# Editing an antibody Fv against a nucleoside phosphorylase

The target is pyrimidine/purine nucleoside phosphorylase from Nocardia farcinica.

Target sequence: MSKFENVSVAKKANVYFDGACVSHSIEFPDGTAKSVGVILPATLTFGTTAPEVMELVEGHCRVTLPGADAPVTFRGGESFEVPADSEFTIEVLETVHYVCHYG

Starting Fv, with heavy (H:) and light (L:) chains each numbered sequentially: VH: EVQLVQSGAEVKKPGSSVKVSCKASGGRLYLYGFSWVRQAPGQGLEWMGVILDFNGDTDYAQKFQGRVTITADESTSTAYMELSSLRSEDTAVYYCARLNVTLFARDILYWGQGTLVTVSS VL: NFMLTQPHSVSESPGKTVTISCTRSSGKSKIRLVQWYQQRPGSAPTTVIYRDSYRASGVPDRFSGSIDSSSNSASLTISGLKTEDEADYYCQSEDVIDGVWVFGGGTKLTVL

Co-folded model of the target and the binder:
Amino acid sequence: MSKFENVSVAKKANVYFDGACVSHSIEFPDGTAKSVGVILPATLTFGTTAPEVMELVEGHCRVTLPGADAPVTFRGGESFEVPADSEFTIEVLETVHYVCHYG
Amino acid sequence: EVQLVQSGAEVKKPGSSVKVSCKASGGRLYLYGFSWVRQAPGQGLEWMGVILDFNGDTDYAQKFQGRVTITADESTSTAYMELSSLRSEDTAVYYCARLNVTLFARDILYWGQGTLVTVSS
Amino acid sequence: NFMLTQPHSVSESPGKTVTISCTRSSGKSKIRLVQWYQQRPGSAPTTVIYRDSYRASGVPDRFSGSIDSSSNSASLTISGLKTEDEADYYCQSEDVIDGVWVFGGGTKLTVL
Repeated sequence: MSKFENVSVAKKANVYFDGACVSHSIEFPDGTAKSVGVILPATLTFGTTAPEVMELVEGHCRVTLPGADAPVTFRGGESFEVPADSEFTIEVLETVHYVCHYG
Repeated sequence: EVQLVQSGAEVKKPGSSVKVSCKASGGRLYLYGFSWVRQAPGQGLEWMGVILDFNGDTDYAQKFQGRVTITADESTSTAYMELSSLRSEDTAVYYCARLNVTLFARDILYWGQGTLVTVSS
Repeated sequence: NFMLTQPHSVSESPGKTVTISCTRSSGKSKIRLVQWYQQRPGSAPTTVIYRDSYRASGVPDRFSGSIDSSSNSASLTISGLKTEDEADYYCQSEDVIDGVWVFGGGTKLTVL
């Protein structure tokens, strides 16, 4: 899907790692929330409390979850899930455009 | 394991200010922040504000706008909450809470032990 | 923003099940992403449930959280009640658009 409709958008951005990752929070009328953002070429580590799903709209990266033997490559059109109480490391090779889903 | 240690109890006069510190140690956090929550005697939890110490972003409860200032020192993993123009109704236990900041949300993982601030003449 | 309303108190006998409700005031959006905290007398709060239904580390599986969108409410359910469950329980949610956090008024759980 190329767009979300009927959402509220937070004007203040979420800025991580000195600008390497930037997103805006959005909220649907049913109370569902997501973040929409970009990650520039970098290697960054993010944690989770509850599970999160990273949907890649565009880009190219390698992702490592704890306990994994090797990173897994992802490109635009693909998604990956991060378990609760976990983390992932993302090596961005070409700017990632993402939607982060909870749940 | 993460440990949050807050500064000691304070007794203040009306009209003065108080600055409570909260130092985090131990554990691993990739992106973090601090939330400040107070509890008056016999009352519920009341949110005051939050800081994301990696970028300095703050959000404050409307009730405390203009009286509260939350700051952080990333190099020492310490947050501070300063409340000015104190009144007797500001007598409360002040809690800091350590946040895990994810790509989606800001979740409280750990709570500090609390700091009693008593405002009396 | 919005308000979260909890019953002032609930009570139930050991071994039984209790449910604590948390109802969001009406507005532009429905209740979502509710955290639950337990506070025993004289102690700091501790997190019990993250984001509606995920138990924090070390929390027994007799604690569960749920959302009912039709009533615009969240629930904390405690089964097999034990005397050590006697505490105050708070729900909390964030307005992610405005960055504002809202706590419910708290519920005193008595285990008789």

Every structure and binding outcome here is computed, not measured.

## H:arginine 28 to asparagine

H:Arg28, in CDR-H1, forms a salt bridge with target Glu87. As far as predicted binding goes, the edit is detrimental, so the starting design remains the incumbent, the best design so far. H:Asn28 makes no lasting contact, probably because it lacks arginine's reach and charge.

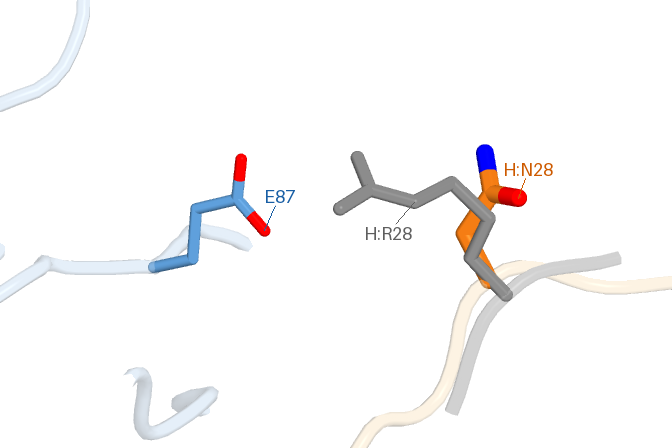
H:arginine 28 to asparagine beside target Glu87, with the old side chain gray, the new one orange and the target blue. These views use one predicted model apiece and draw its polar contacts as dashes; the text goes by what most predictions agree on, which may be fewer bonds.

## H:tyrosine 30 to lysine

H:Tyr30, in CDR-H1, lies against target Thr45 and hydrogen-bonds to Glu87. The computed verdict is neutral, and the incumbent stays. H:Lys30 still touches Thr45 and forms a salt bridge with Glu87, apparently an even trade of polar interactions.

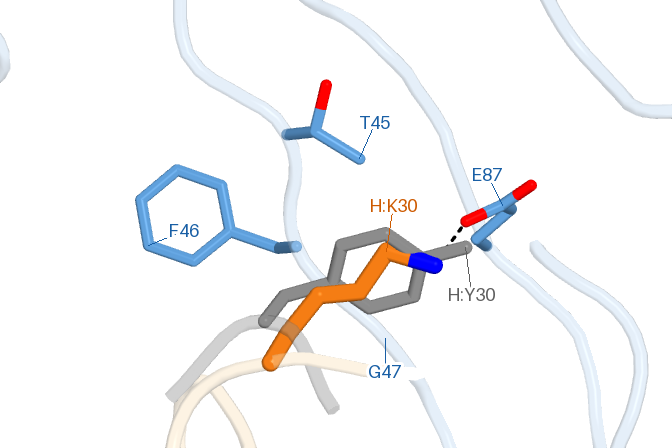
H:tyrosine 30 to lysine, with target Thr45, Phe46, Gly47 and Glu87.

## H:aspartate 57 to tyrosine

H:Asp57, in CDR-H2, only grazes target Lys12 and Ala13. As a result of the edit, predicted affinity decreases sharply, and the mutant is dropped. H:Tyr57 rests against target Lys12 and Val15, but backbone hydrogen bonds from H:Thr58 to Lys12 and H:Thr102 to target Tyr16 disappear. Those losses may outweigh the added packing.

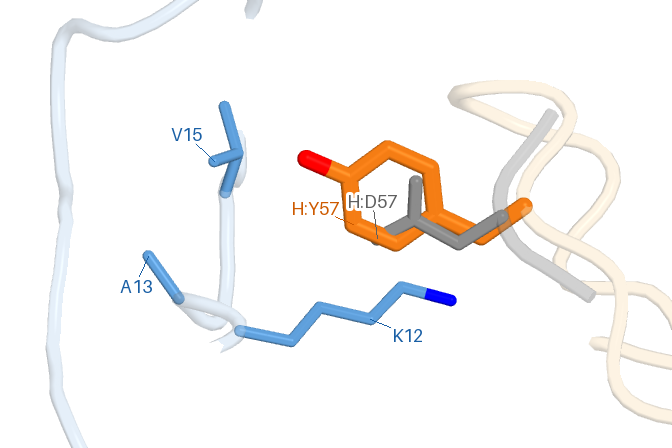
H:aspartate 57 to tyrosine, with target Lys12, Ala13 and Val15.

## H:phenylalanine 104 to threonine

H:Phe104, in CDR-H3, presses against target Ala33, Lys34 and Tyr102. Introduced into the incumbent, the edit produces a gain in predicted binding and is kept. H:Thr104 contacts target Glu52, Cys100 and Tyr102, with a hydrogen bond to Glu52. A small branched side chain seems to fit here better than an aromatic ring.

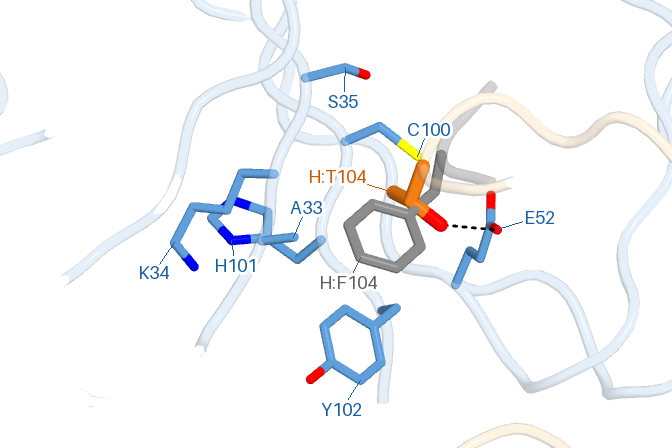
H:phenylalanine 104 to threonine, with target Ala33, Lys34, Glu52, Cys100 and Tyr102.

## L:isoleucine 97 to leucine

L:Ile97, in CDR-L3, covers target Ser8, Val9, Ala10, Ile26 and Glu27. For modelled binding, the edit is detrimental, and isoleucine stays. L:Leu97 touches the same residues, but L:Ser29 and H:Leu103 lose some packing. Moving the side chain's branch point may shift how the Fv sits.

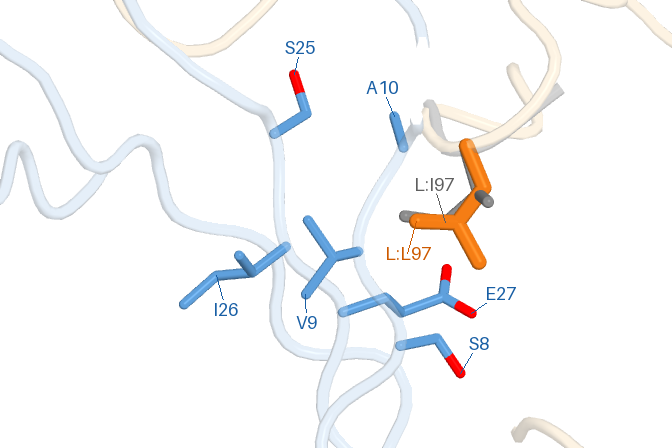
L:isoleucine 97 to leucine, with target Ser8, Val9, Ala10, Ile26 and Glu27.

## H:leucine 29 to lysine and H:threonine 104 to valine

H:Leu29, in CDR-H1, has no stable target contact, while H:Thr104 hydrogen-bonds to target Glu52 and touches Cys100 and Tyr102. The predicted verdict is a slight gain, and both edits join the incumbent. H:Lys29 just brushes target Glu87. H:Val104 gives up the hydrogen bond, keeps the packing and adds target Lys34. The hydroxyl therefore looks dispensable, though neither edit can be credited alone.

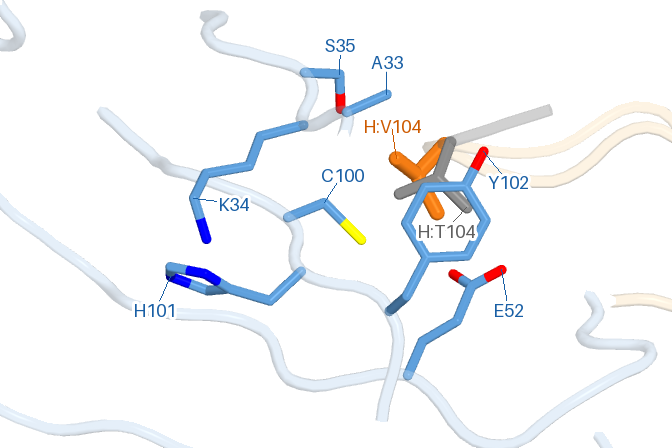
H:threonine 104 to valine, with target Lys34, Glu52, Cys100 and Tyr102.

## H:threonine 102 to methionine

H:Thr102, in CDR-H3, sits against target Gly47 and Thr48, hydrogen-bonding to Glu52 and, through its backbone, to Tyr16. With this edit, expected affinity decreases, so threonine stays. H:Met102 keeps the backbone bond and reaches target Thr49, but loses Gly47 and the bond to Glu52. The site probably prefers a short side chain with a hydroxyl.

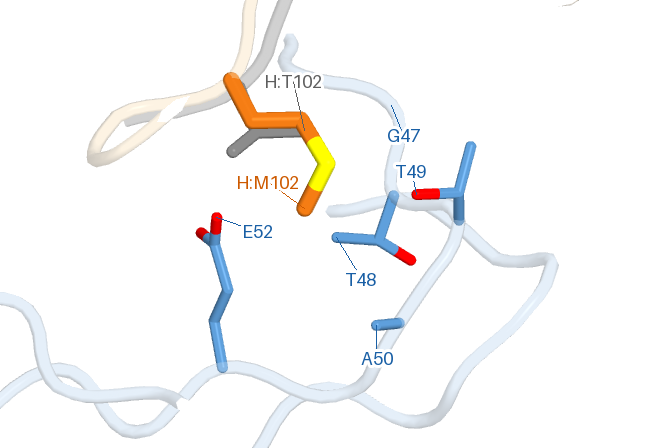
H:threonine 102 to methionine, with target Gly47, Thr48, Thr49 and Glu52.

## H:aspartate 53 to threonine

H:Asp53, in CDR-H2, makes no persistent contact with the target. Placed in the incumbent, the edit produces a slight gain in computed binding and is carried forward. H:Thr53 makes none either, although H:Tyr30 regains a hydrogen bond to target Glu87. Any benefit is presumably indirect.

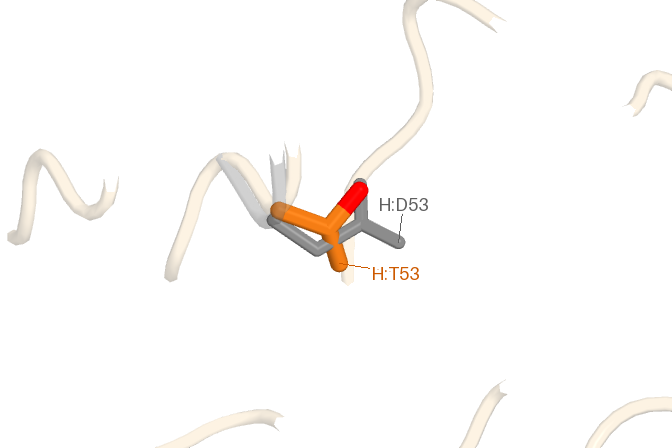
H:aspartate 53 to threonine, with no target residue near enough to draw.

## H:leucine 31 to serine

H:Leu31, in CDR-H1, nestles among target Tyr16, Phe17 and Phe46. In terms of predicted binding, the edit is neutral, and leucine stays. H:Ser31 hardly reaches Tyr16, while H:Arg28 gains a salt bridge and other contacts with target Asp85. These may offset the lost hydrophobic packing.

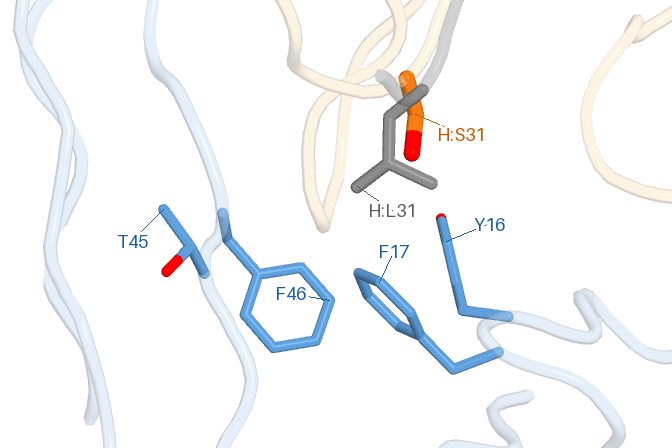
H:leucine 31 to serine, with target Tyr16, Phe17, Thr45 and Phe46.

## H:aspartate 57 to tryptophan

In the incumbent, H:Asp57 now leans on target Lys12. The modelled verdict is neutral, so aspartate remains. H:Trp57 also touches Lys12, which loses its salt bridge to H:Asp59, while H:Arg106 gains a hydrogen bond to target Asn14. Since this larger ring is tolerated, albeit in a changed background, bulk alone is unlikely to explain the tyrosine result.

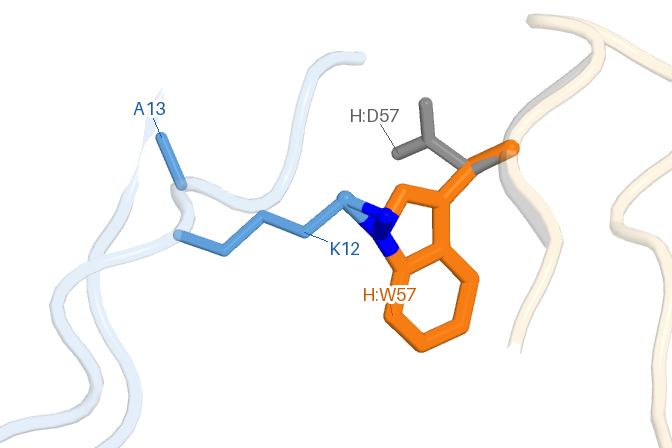
H:aspartate 57 to tryptophan, with target Lys12 and Ala13.

## H:aspartate 59 to glutamine

H:Asp59, in CDR-H2, forms a salt bridge with target Lys12. After the edit, predicted affinity holds, and the incumbent is unchanged. Uncharged H:Gln59 only skims Lys12. The bridge seems to add little, as is common when water competes for surface charges.

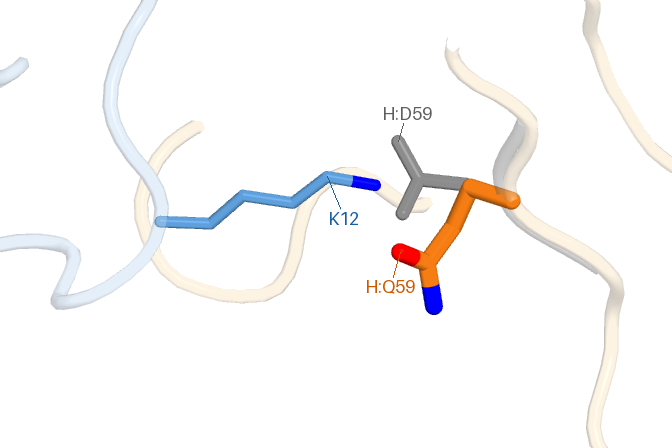
H:aspartate 59 to glutamine, with target Lys12.

## H:valine 104 to glutamine

H:Val104 fits among target Lys34, Glu52, Cys100 and Tyr102. Introduced into the incumbent, the edit produces a loss in predicted binding and is discarded. H:Gln104 hydrogen-bonds to the backbone of target Ala33 and Ser35 but leaves Tyr102. The new bonds may not repay the cost of confining a longer, flexible polar side chain.

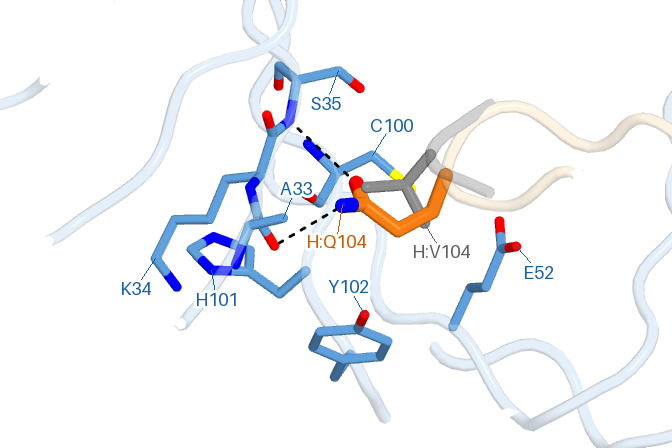
H:valine 104 to glutamine, with target Ala33, Lys34, Ser35, Glu52, Cys100 and Tyr102.

## L:serine 29 to threonine

L:Ser29, in CDR-L1, touches target Glu27 and Pro29 and hydrogen-bonds to Glu27. As far as computed binding goes, the edit is neutral, and serine stays. L:Thr29 keeps the packing without the hydrogen bond, suggesting that this bond matters little.

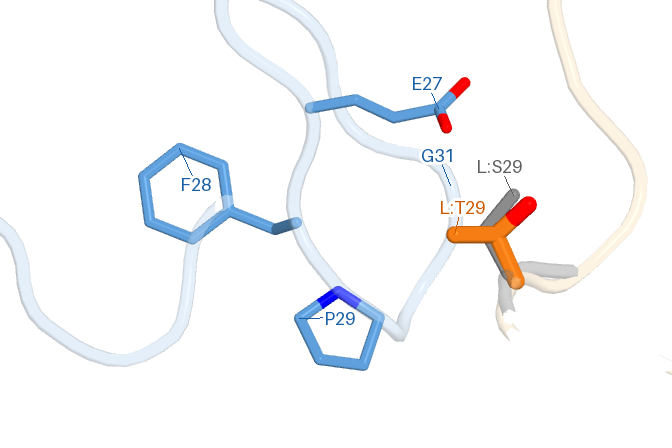
L:serine 29 to threonine, with target Glu27, Phe28, Pro29 and Gly31.

## L:tyrosine 50 to serine

The framework residue L:Tyr50 lies over target Thr49 and Ala50 and hydrogen-bonds to the Thr49 backbone. The predicted verdict is neutral, and the mutant is set aside. L:Ser50 has no steady hold on the target, but H:Asn100 picks up a hydrogen bond to Thr49 and H:Tyr30 repacks, which may compensate.

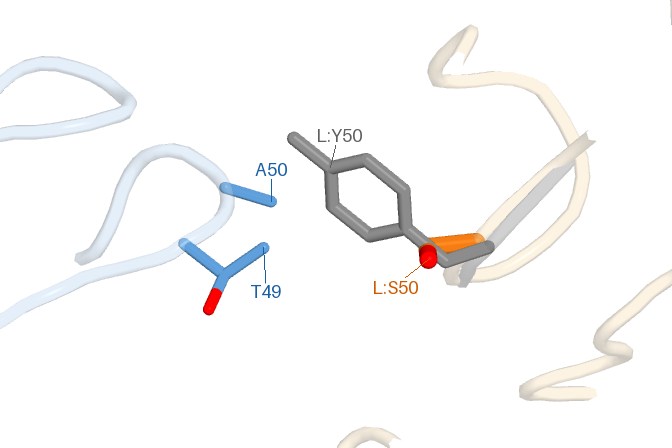
L:tyrosine 50 to serine, with target Thr49 and Ala50.

## H:valine 104 to phenylalanine and L:serine 29 to valine

H:Val104 contacts target Lys34, Glu52, Cys100 and Tyr102, and L:Ser29 meets target Glu27 and Pro29. As a result of the pair, modelled affinity decreases steeply, and neither edit is kept. H:Phe104 trades Lys34 for target Val53, L:Val29 retains only its packing against Glu27, and H:Thr102 loses its backbone bond to target Tyr16. Crowding by the ring would fit the earlier results at H:104, but this mutant cannot separate the two edits.

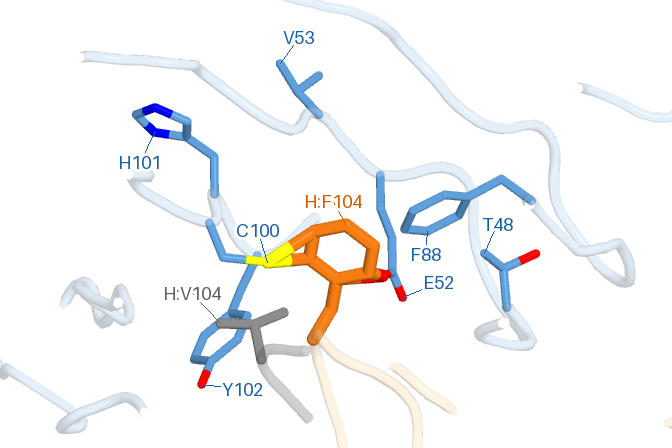
H:valine 104 to phenylalanine, with target Glu52, Val53, Cys100 and Tyr102.

## H:asparagine 100 to glutamate

H:Asn100, in CDR-H3, makes only glancing contact with target Thr49. Added to the incumbent, the edit produces a slight gain in predicted binding and is kept. H:Glu100 settles against Thr49, and L:Val96 gains contact with target Ser25. No salt bridge appears, so the longer reach may matter more than the charge.

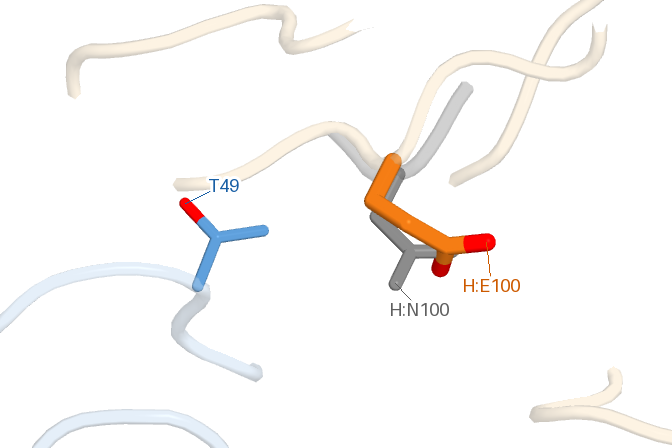
H:asparagine 100 to glutamate, with target Thr49.

## The resulting design

The best design overall is: VH: EVQLVQSGAEVKKPGSSVKVSCKASGGRKYLYGFSWVRQAPGQGLEWMGVILTFNGDTDYAQKFQGRVTITADESTSTAYMELSSLRSEDTAVYYCARLEVTLVARDILYWGQGTLVTVSS VL: NFMLTQPHSVSESPGKTVTISCTRSSGKSKIRLVQWYQQRPGSAPTTVIYRDSYRASGVPDRFSGSIDSSSNSASLTISGLKTEDEADYYCQSEDVIDGVWVFGGGTKLTVL

Its net edits are H:leucine 29 to lysine, H:aspartate 53 to threonine, H:asparagine 100 to glutamate and H:phenylalanine 104 to valine. It is predicted to bind far better than the starting Fv, and its interface is modelled with confidence.

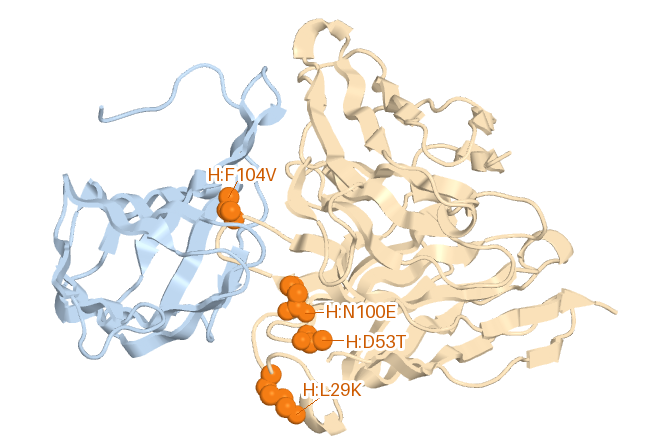
The whole final complex, with the target pale blue, the binder pale orange and side chains that differ from the start as orange spheres.

## What this target wants from a binder

The predictions favor a closely fitted CDR-H3. H:104 does best with a small beta-branched residue, valine or threonine, against target Glu52, Cys100 and Tyr102. H:102 favors threonine, which hydrogen-bonds to Glu52. Between them, H:Leu103, never edited, occupies a hydrophobic patch formed by target Tyr16, Phe46, Met54, Phe88 and Cys100.

Around that core, the predictions prefer long, charged arginine to asparagine at H:28 and beta-branched isoleucine to leucine at L:97, with slight benefits from H:Thr53 and H:Glu100. The single edits at H:30, H:31, H:59, L:29 and L:50 are tolerated, so a visible contact need not be an essential one.

The choices to avoid, by these predictions, are phenylalanine or glutamine at H:104, methionine at H:102 and tyrosine at H:57. Both large predicted losses coincide with losing the backbone hydrogen bond between H:Thr102 and target Tyr16, which makes that bond look worth preserving.